# Nanobody variants against an Fe-S cluster protein

The target was an Fe-S cluster protein from Candidatus Magasanikbacteria bacterium.

Target sequence: MDDILYKEYILELHRNPLHKKVVPNAQMEAKEVNTSCGDEISVQIYSNTQGVIEDIGHQGQGCAISQAAVSLLTDFCLGKSVREVVNITDEEMVTMLGIHISYARKNCALLGLKALQHAITNTTI

Starting nanobody, numbered sequentially along the chain: QVQLVESGGGLVQPGRSLRLSCAASGYFLSRAFNAWYRQAPGKQRELVASINATGSTSYADSVKGRFTISRDNGKNTVYLQMNSLKPEDTAVYYCNVDARRYWGQGTQVTVSS

All structures and binding outcomes here were computed, with no measured affinities behind them.

## 1. T54→L, R100→W

In the binder's CDR2, T54 hydrogen-bonded to target D75. In CDR3, R100 formed a salt bridge with target D55 and contacted P24 and Y46. Binding-wise, the variant was predicted to be severely impaired. No reliable pose emerged, perhaps because both aspartates lost polar side-chain partners.

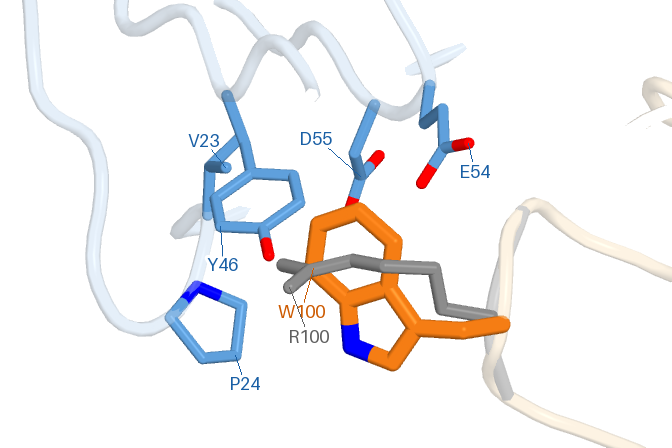
R100→W overlaid on the earlier pose near target P24, Y46 and D55, with the old side chain gray, the new one orange and target residues blue. Throughout, dashed lines are the polar contacts of just the one model drawn; the description keeps to bonds found in a majority of the models.

## 2. S58→R, D98→S

S58 (CDR2) grazed target G79 and K80, and D98 (CDR3) grazed target K21. All told, the variant was predicted to bind far more weakly. Its placement was uncertain, but adding positive charge and removing negative charge near lysines may have been unfavorable.

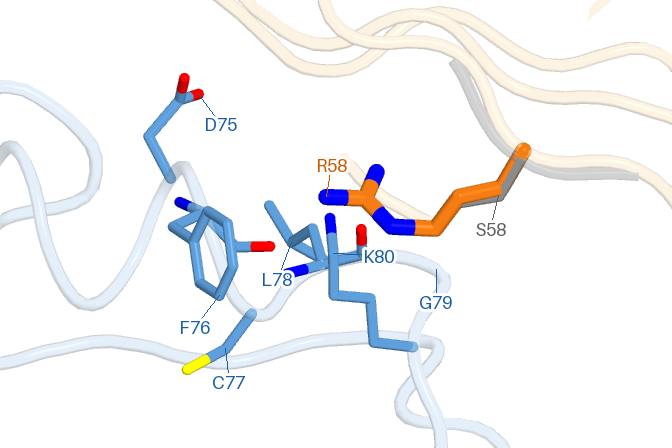
S58→R overlaid on the earlier pose near target G79 and K80.

## 3. F33→Y, N52→T, S58→N

F33 (CDR1) lay against target L78 and G79, N52 (CDR2) hydrogen-bonded to the backbone of target D75, and S58 made only glancing contact. With these changes, predicted binding improved, and this became the best design so far.

Y33 kept the ring's packing, T52 bonded to the D75 side chain, and N58 reached the L78 backbone while resting on G79. Better-placed polar groups probably helped, though no change was tested alone.

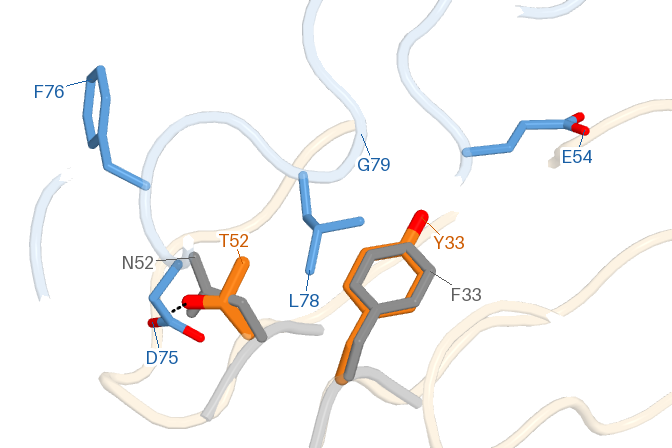
F33→Y and N52→T beside target D75, L78 and G79.

## 4. T52→L, A53→N

T52 hydrogen-bonded to target D75, while neighboring A53 touched target L18 and bonded to D75 through its own backbone. Placed in the best design so far, these changes shifted predicted binding sharply for the worse. No dependable pose was found. Leucine lacks threonine's hydroxyl, and both larger residues may have crowded this helix.

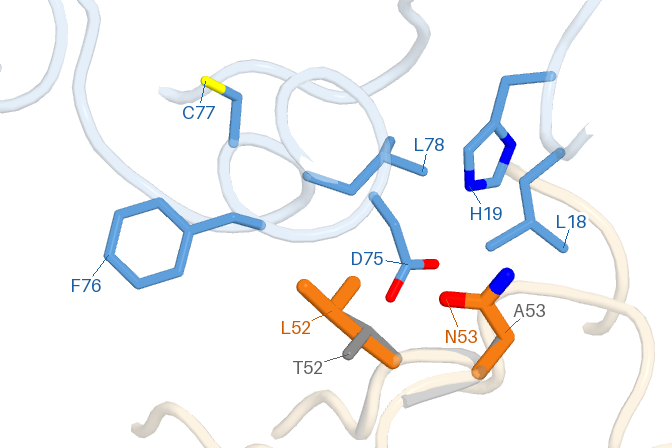
T52→L and A53→N overlaid on the earlier pose near target L18 and D75.

## 5. A53→L, S56→D, N58→L

Along CDR2, A53 contacted target L18 and D75, S56 hydrogen-bonded to target K80, and N58 to the L78 backbone. Once the changes were introduced, the nanobody became a much weaker binder in the prediction, with no settled pose. Aspartate could in principle pair with K80, but the leucines added bulk at 53 and removed the amide at 58.

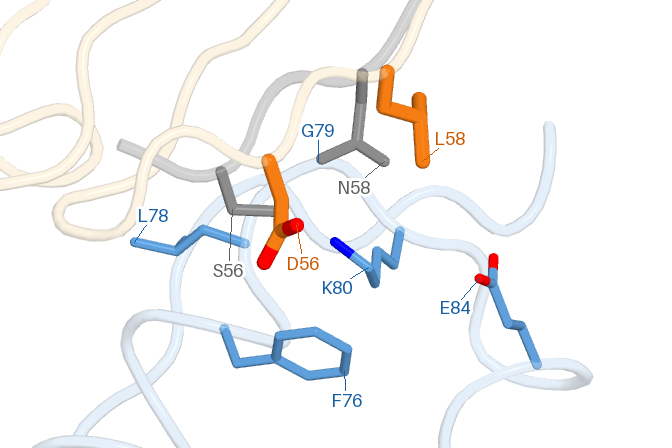
N58→L and S56→D near target L78, G79 and K80.

## 6. S50→V, T52→I, S56→G

S50 (CDR2) brushed target L78 and G79, while T52 and S56 hydrogen-bonded to target D75 and K80, respectively. With these swapped in, the binder ended up far weaker by prediction and could not be placed reliably. Each change removed a hydroxyl, plausibly depriving those charged residues of partners.

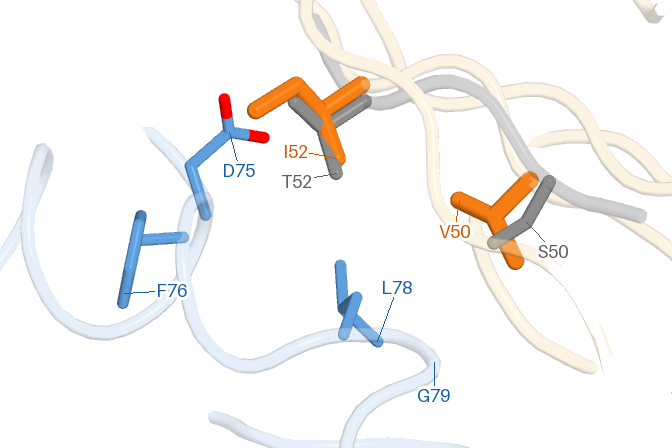
T52→I and S50→V near target D75, L78 and G79.

## 7. Y33→I, S56→R

Y33 covered target L78 and G79, and S56 bonded to target K80. Predicted binding was badly impaired, and the pose was unresolved. Isoleucine may have covered the loop poorly, and arginine may have repelled the lysine.

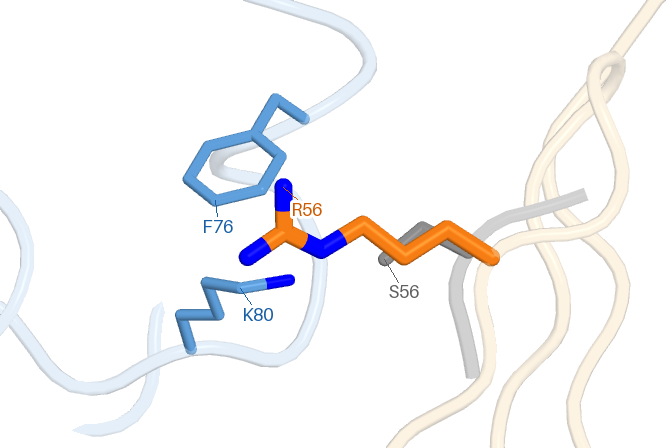
S56→R overlaid on the earlier pose near target F76 and K80.

## 8. Y33→L, T52→V

Y33 rested on target L78 and G79, and T52 bonded to target D75. Overall, the variant was expected to bind much more weakly.

L33 reached only L78. V52, shaped like threonine but nonpolar, touched D75 and L78 without hydrogen bonding. Binder D98 gained a salt bridge to target K21, but S56 released K80. Similar shape and hydrophobic contact apparently could not replace the ring and hydroxyl together.

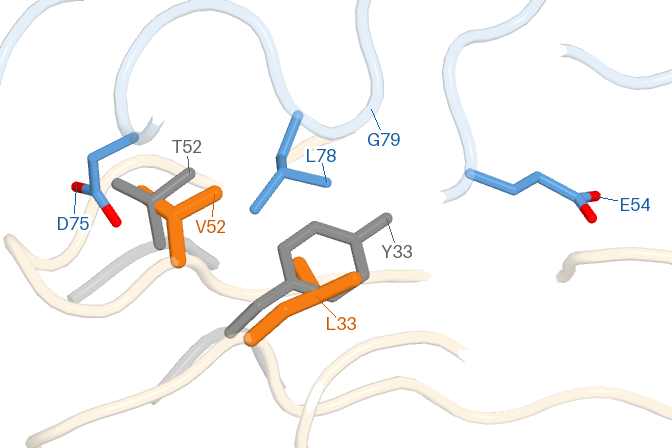
T52→V and Y33→L beside target D75, L78 and G79.

## 9. T52→Y, T54→R

Both threonines hydrogen-bonded to target D75. If these changes were made, the prediction indicated, binding would be seriously compromised.

Y52 spread across target D75, F76 and L78 and bonded to K80 and the L78 backbone. R54 reached target Y9, L72 and M96. Neither hydrogen-bonded to D75, and framework Y37 lost target E54, suggesting that the new contacts displaced more valuable ones.

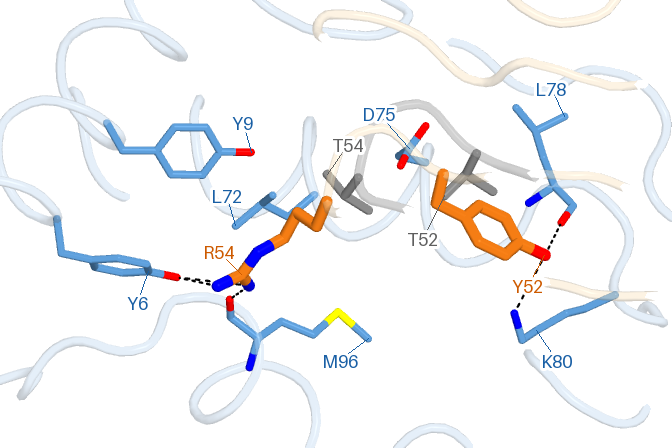
T54→R and T52→Y among target Y9, L72, D75, L78, K80 and M96.

## 10. F28→P, A99→S

F28 (CDR1) had no consistent target contact, and A99 (CDR3) sat against target D55. Together, the changes shifted predicted binding favorably and were carried forward as the best design so far.

S99 kept the packing and added hydrogen bonds to D55 and the backbone of target E54, although R100 packed less against D55. A small hydroxyl seemed suited to this acidic strand. P28 made no lasting contact but might have stiffened CDR1, so neither change could take sole credit.

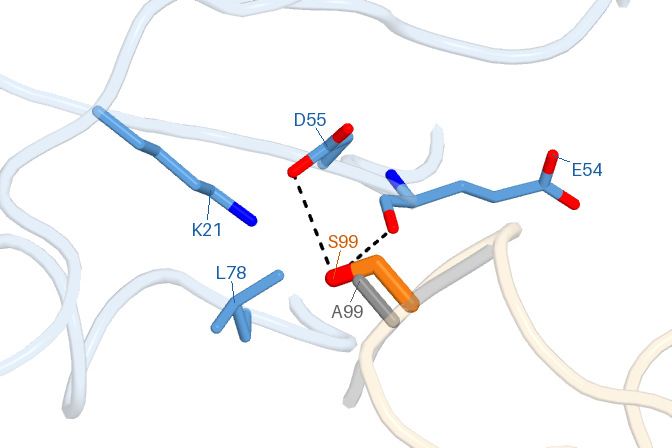
A99→S beside target E54 and D55.

## 11. Y33→I, N58→R, S99→L

Y33 and N58 held target L78 and G79, while S99 bonded to target E54 and D55. Once changed, the nanobody was a far weaker predicted binder without a trustworthy pose. Losing the ring, putting arginine near target K80 and facing D55 with leucine could each have contributed.

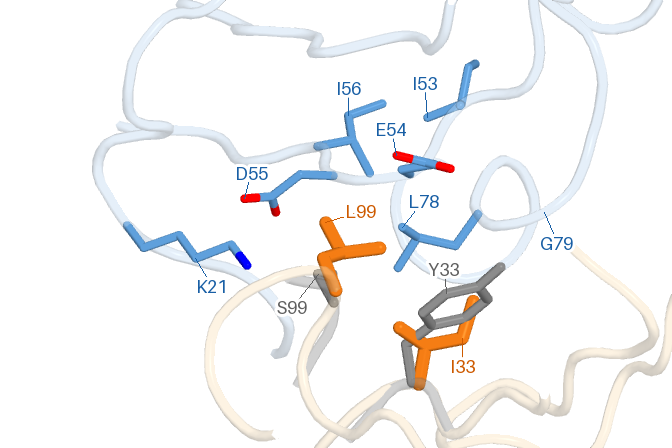
S99→L and Y33→I overlaid on the earlier pose near target E54, D55, L78 and G79.

## 12. Y33→V, T52→Y

Y33 lay over target L78 and G79, and T52 bonded to target D75. After the swap, the binder ended up much weaker in the calculation, with an uncertain pose. Valine was possibly too short to cover the loop, and tyrosine too long to aim its hydroxyl at D75.

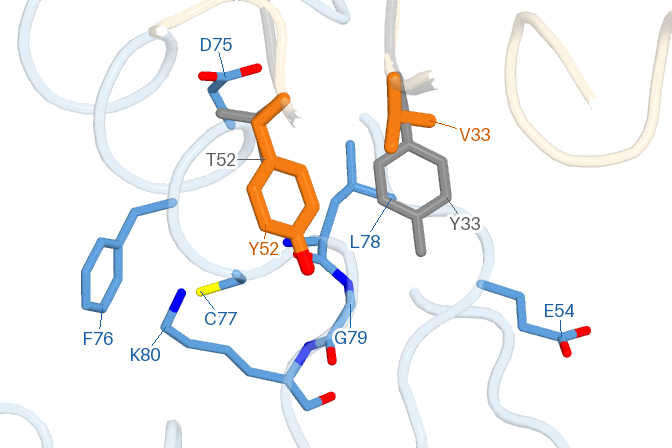
T52→Y and Y33→V overlaid on the earlier pose near target D75, L78 and G79.

## 13. T52→Y, S56→Y, S99→R

These small hydroxyl residues bonded to target D75, K80 and D55, respectively. In predicted binding, the variant was heavily impaired, and no clear pose formed. Arginine's charge would complement D55, but all the replacements were large and may have crowded the interface.

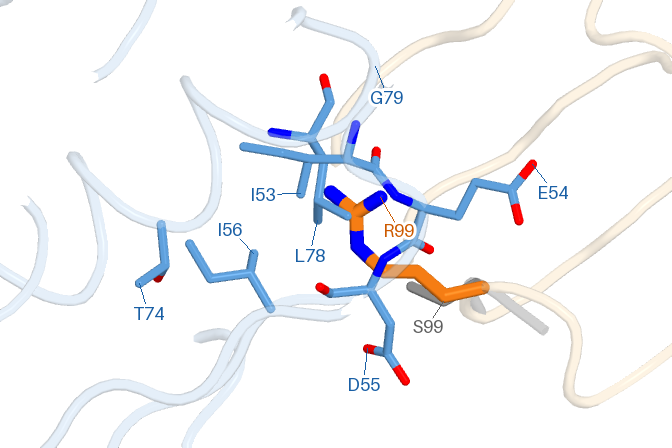
S99→R overlaid on the earlier pose near target E54 and D55.

## 14. P28→F, T52→N, R101→E

P28 and R101 (CDR3) had no persistent target contacts, and T52 bonded to the side chain of target D75. All told, the variant was predicted to bind more weakly.

N52 bonded instead to the backbone of target D75 and L78, while F28 and E101 made no steady contacts. N58 replaced S56 as K80's partner, and R31 (CDR1) lost its bond to target P17. The contacts did not single out a cause.

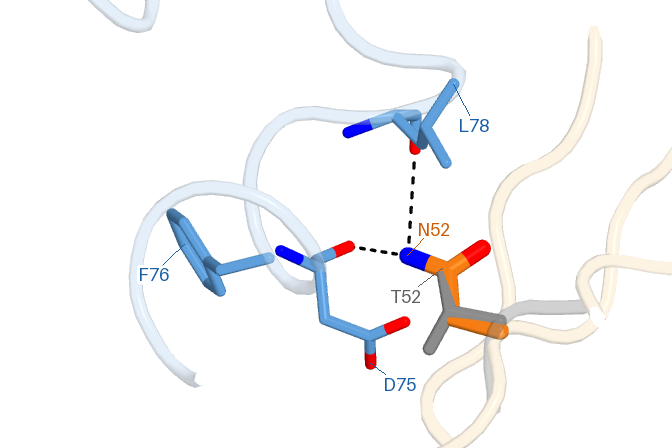
T52→N beside target D75 and L78.

## 15. T52→N, A53→Y, T54→H

All of these residues hydrogen-bonded to target D75, and A53 also touched target L18. With the changes made, computed binding was greatly compromised.

N52 kept a bond to D75, but Y53 lay on target Y9 and L18, and H54 on Y9 and L72, both leaving D75. S56 also lost K80. The rings probably pulled this CDR2 turn away from the aspartate.

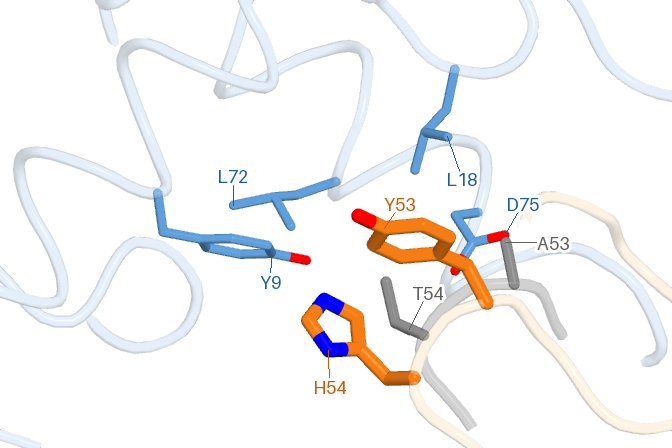
T54→H and A53→Y among target Y9, L18, L72 and D75.

## 16. P28→F, A53→S, N58→Y

P28 had no stable contact, A53 touched target L18 and D75, and N58 bonded to the target's L78 backbone. In the best design so far, these changes moved predicted binding steeply downward.

S53 added a bond to D75 but left L18. Y58 packed against target V52 and G79 without bonding to L78. F28 remained out of contact, and R31 again lost P17. These losses apparently outweighed the gains.

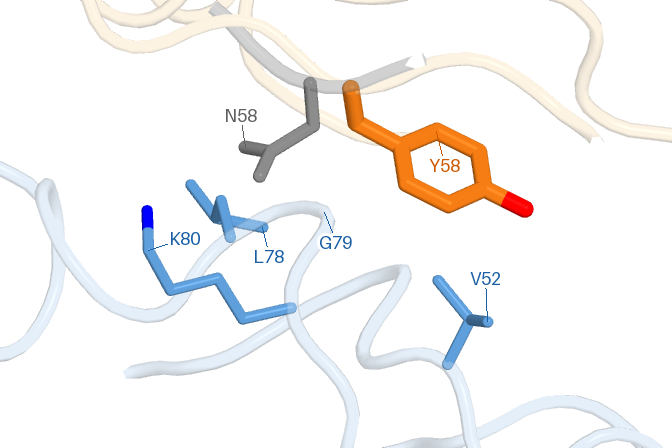
N58→Y beside target V52, L78 and G79.

## 17. R31→A, T52→F

R31 hydrogen-bonded to target N16 and P17 and leaned on L18, while T52 bonded to target D75. With both replaced, the nanobody became a far weaker predicted binder and had no reliable pose. Neither new side chain could hydrogen-bond, which likely loosened both sites.

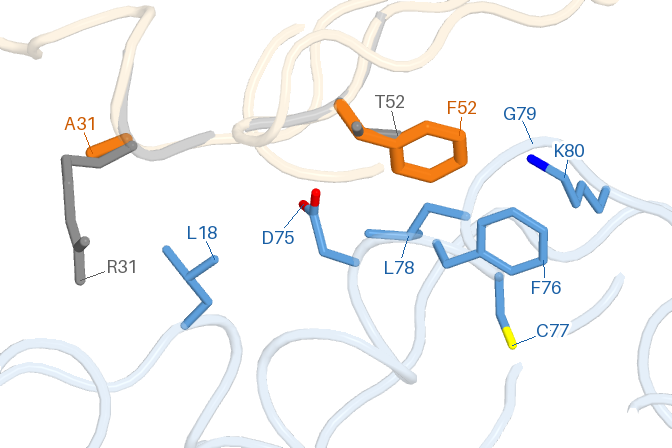
T52→F and R31→A overlaid on the earlier pose near target L18 and D75.

## What the predictions favored

Variant 10 was the best overall, carrying F28→P, F33→Y, N52→T, S58→N and A99→S. It was predicted to bind far better than the start, with a confidently modelled interface.

Final sequence: QVQLVESGGGLVQPGRSLRLSCAASGYPLSRAYNAWYRQAPGKQRELVASITATGSTNYADSVKGRFTISRDNGKNTVYLQMNSLKPEDTAVYYCNVDSRRYWGQGTQVTVSS

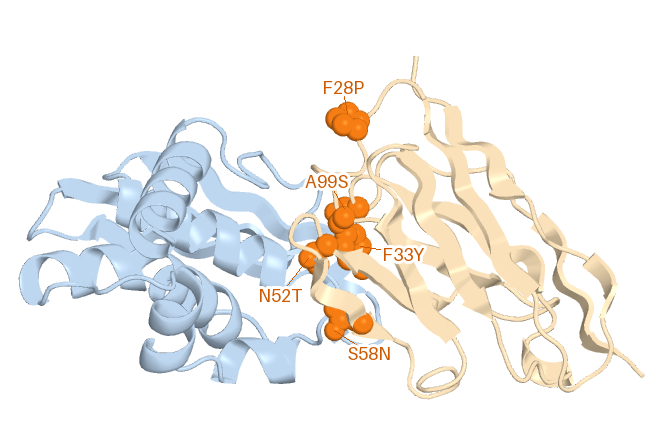
The final complex, with the target pale blue, the binder pale orange and side chains differing from the start as orange spheres.

The predictions favored compact residues at binder positions 52–54 around target D75: threonines for hydrogen bonding, flanking an alanine against L18. The target's L78–K80 loop suited an aromatic ring at binder position 33, serine at 56 and asparagine at 58. Target E54 and D55 were met by binder Y37, a small hydroxyl at 99 and a positive charge at 100, while R31's long, hydrogen-bonding side chain held the N16–L18 loop.

Because changes came in groups, these preferences remained inferences. The predictions argued against bulky or nonpolar replacements in CDR2, aliphatic residues at 33, large residues at 99 and arginine near target K80, and against trading the hydrogen bonds to D75 for broader contact.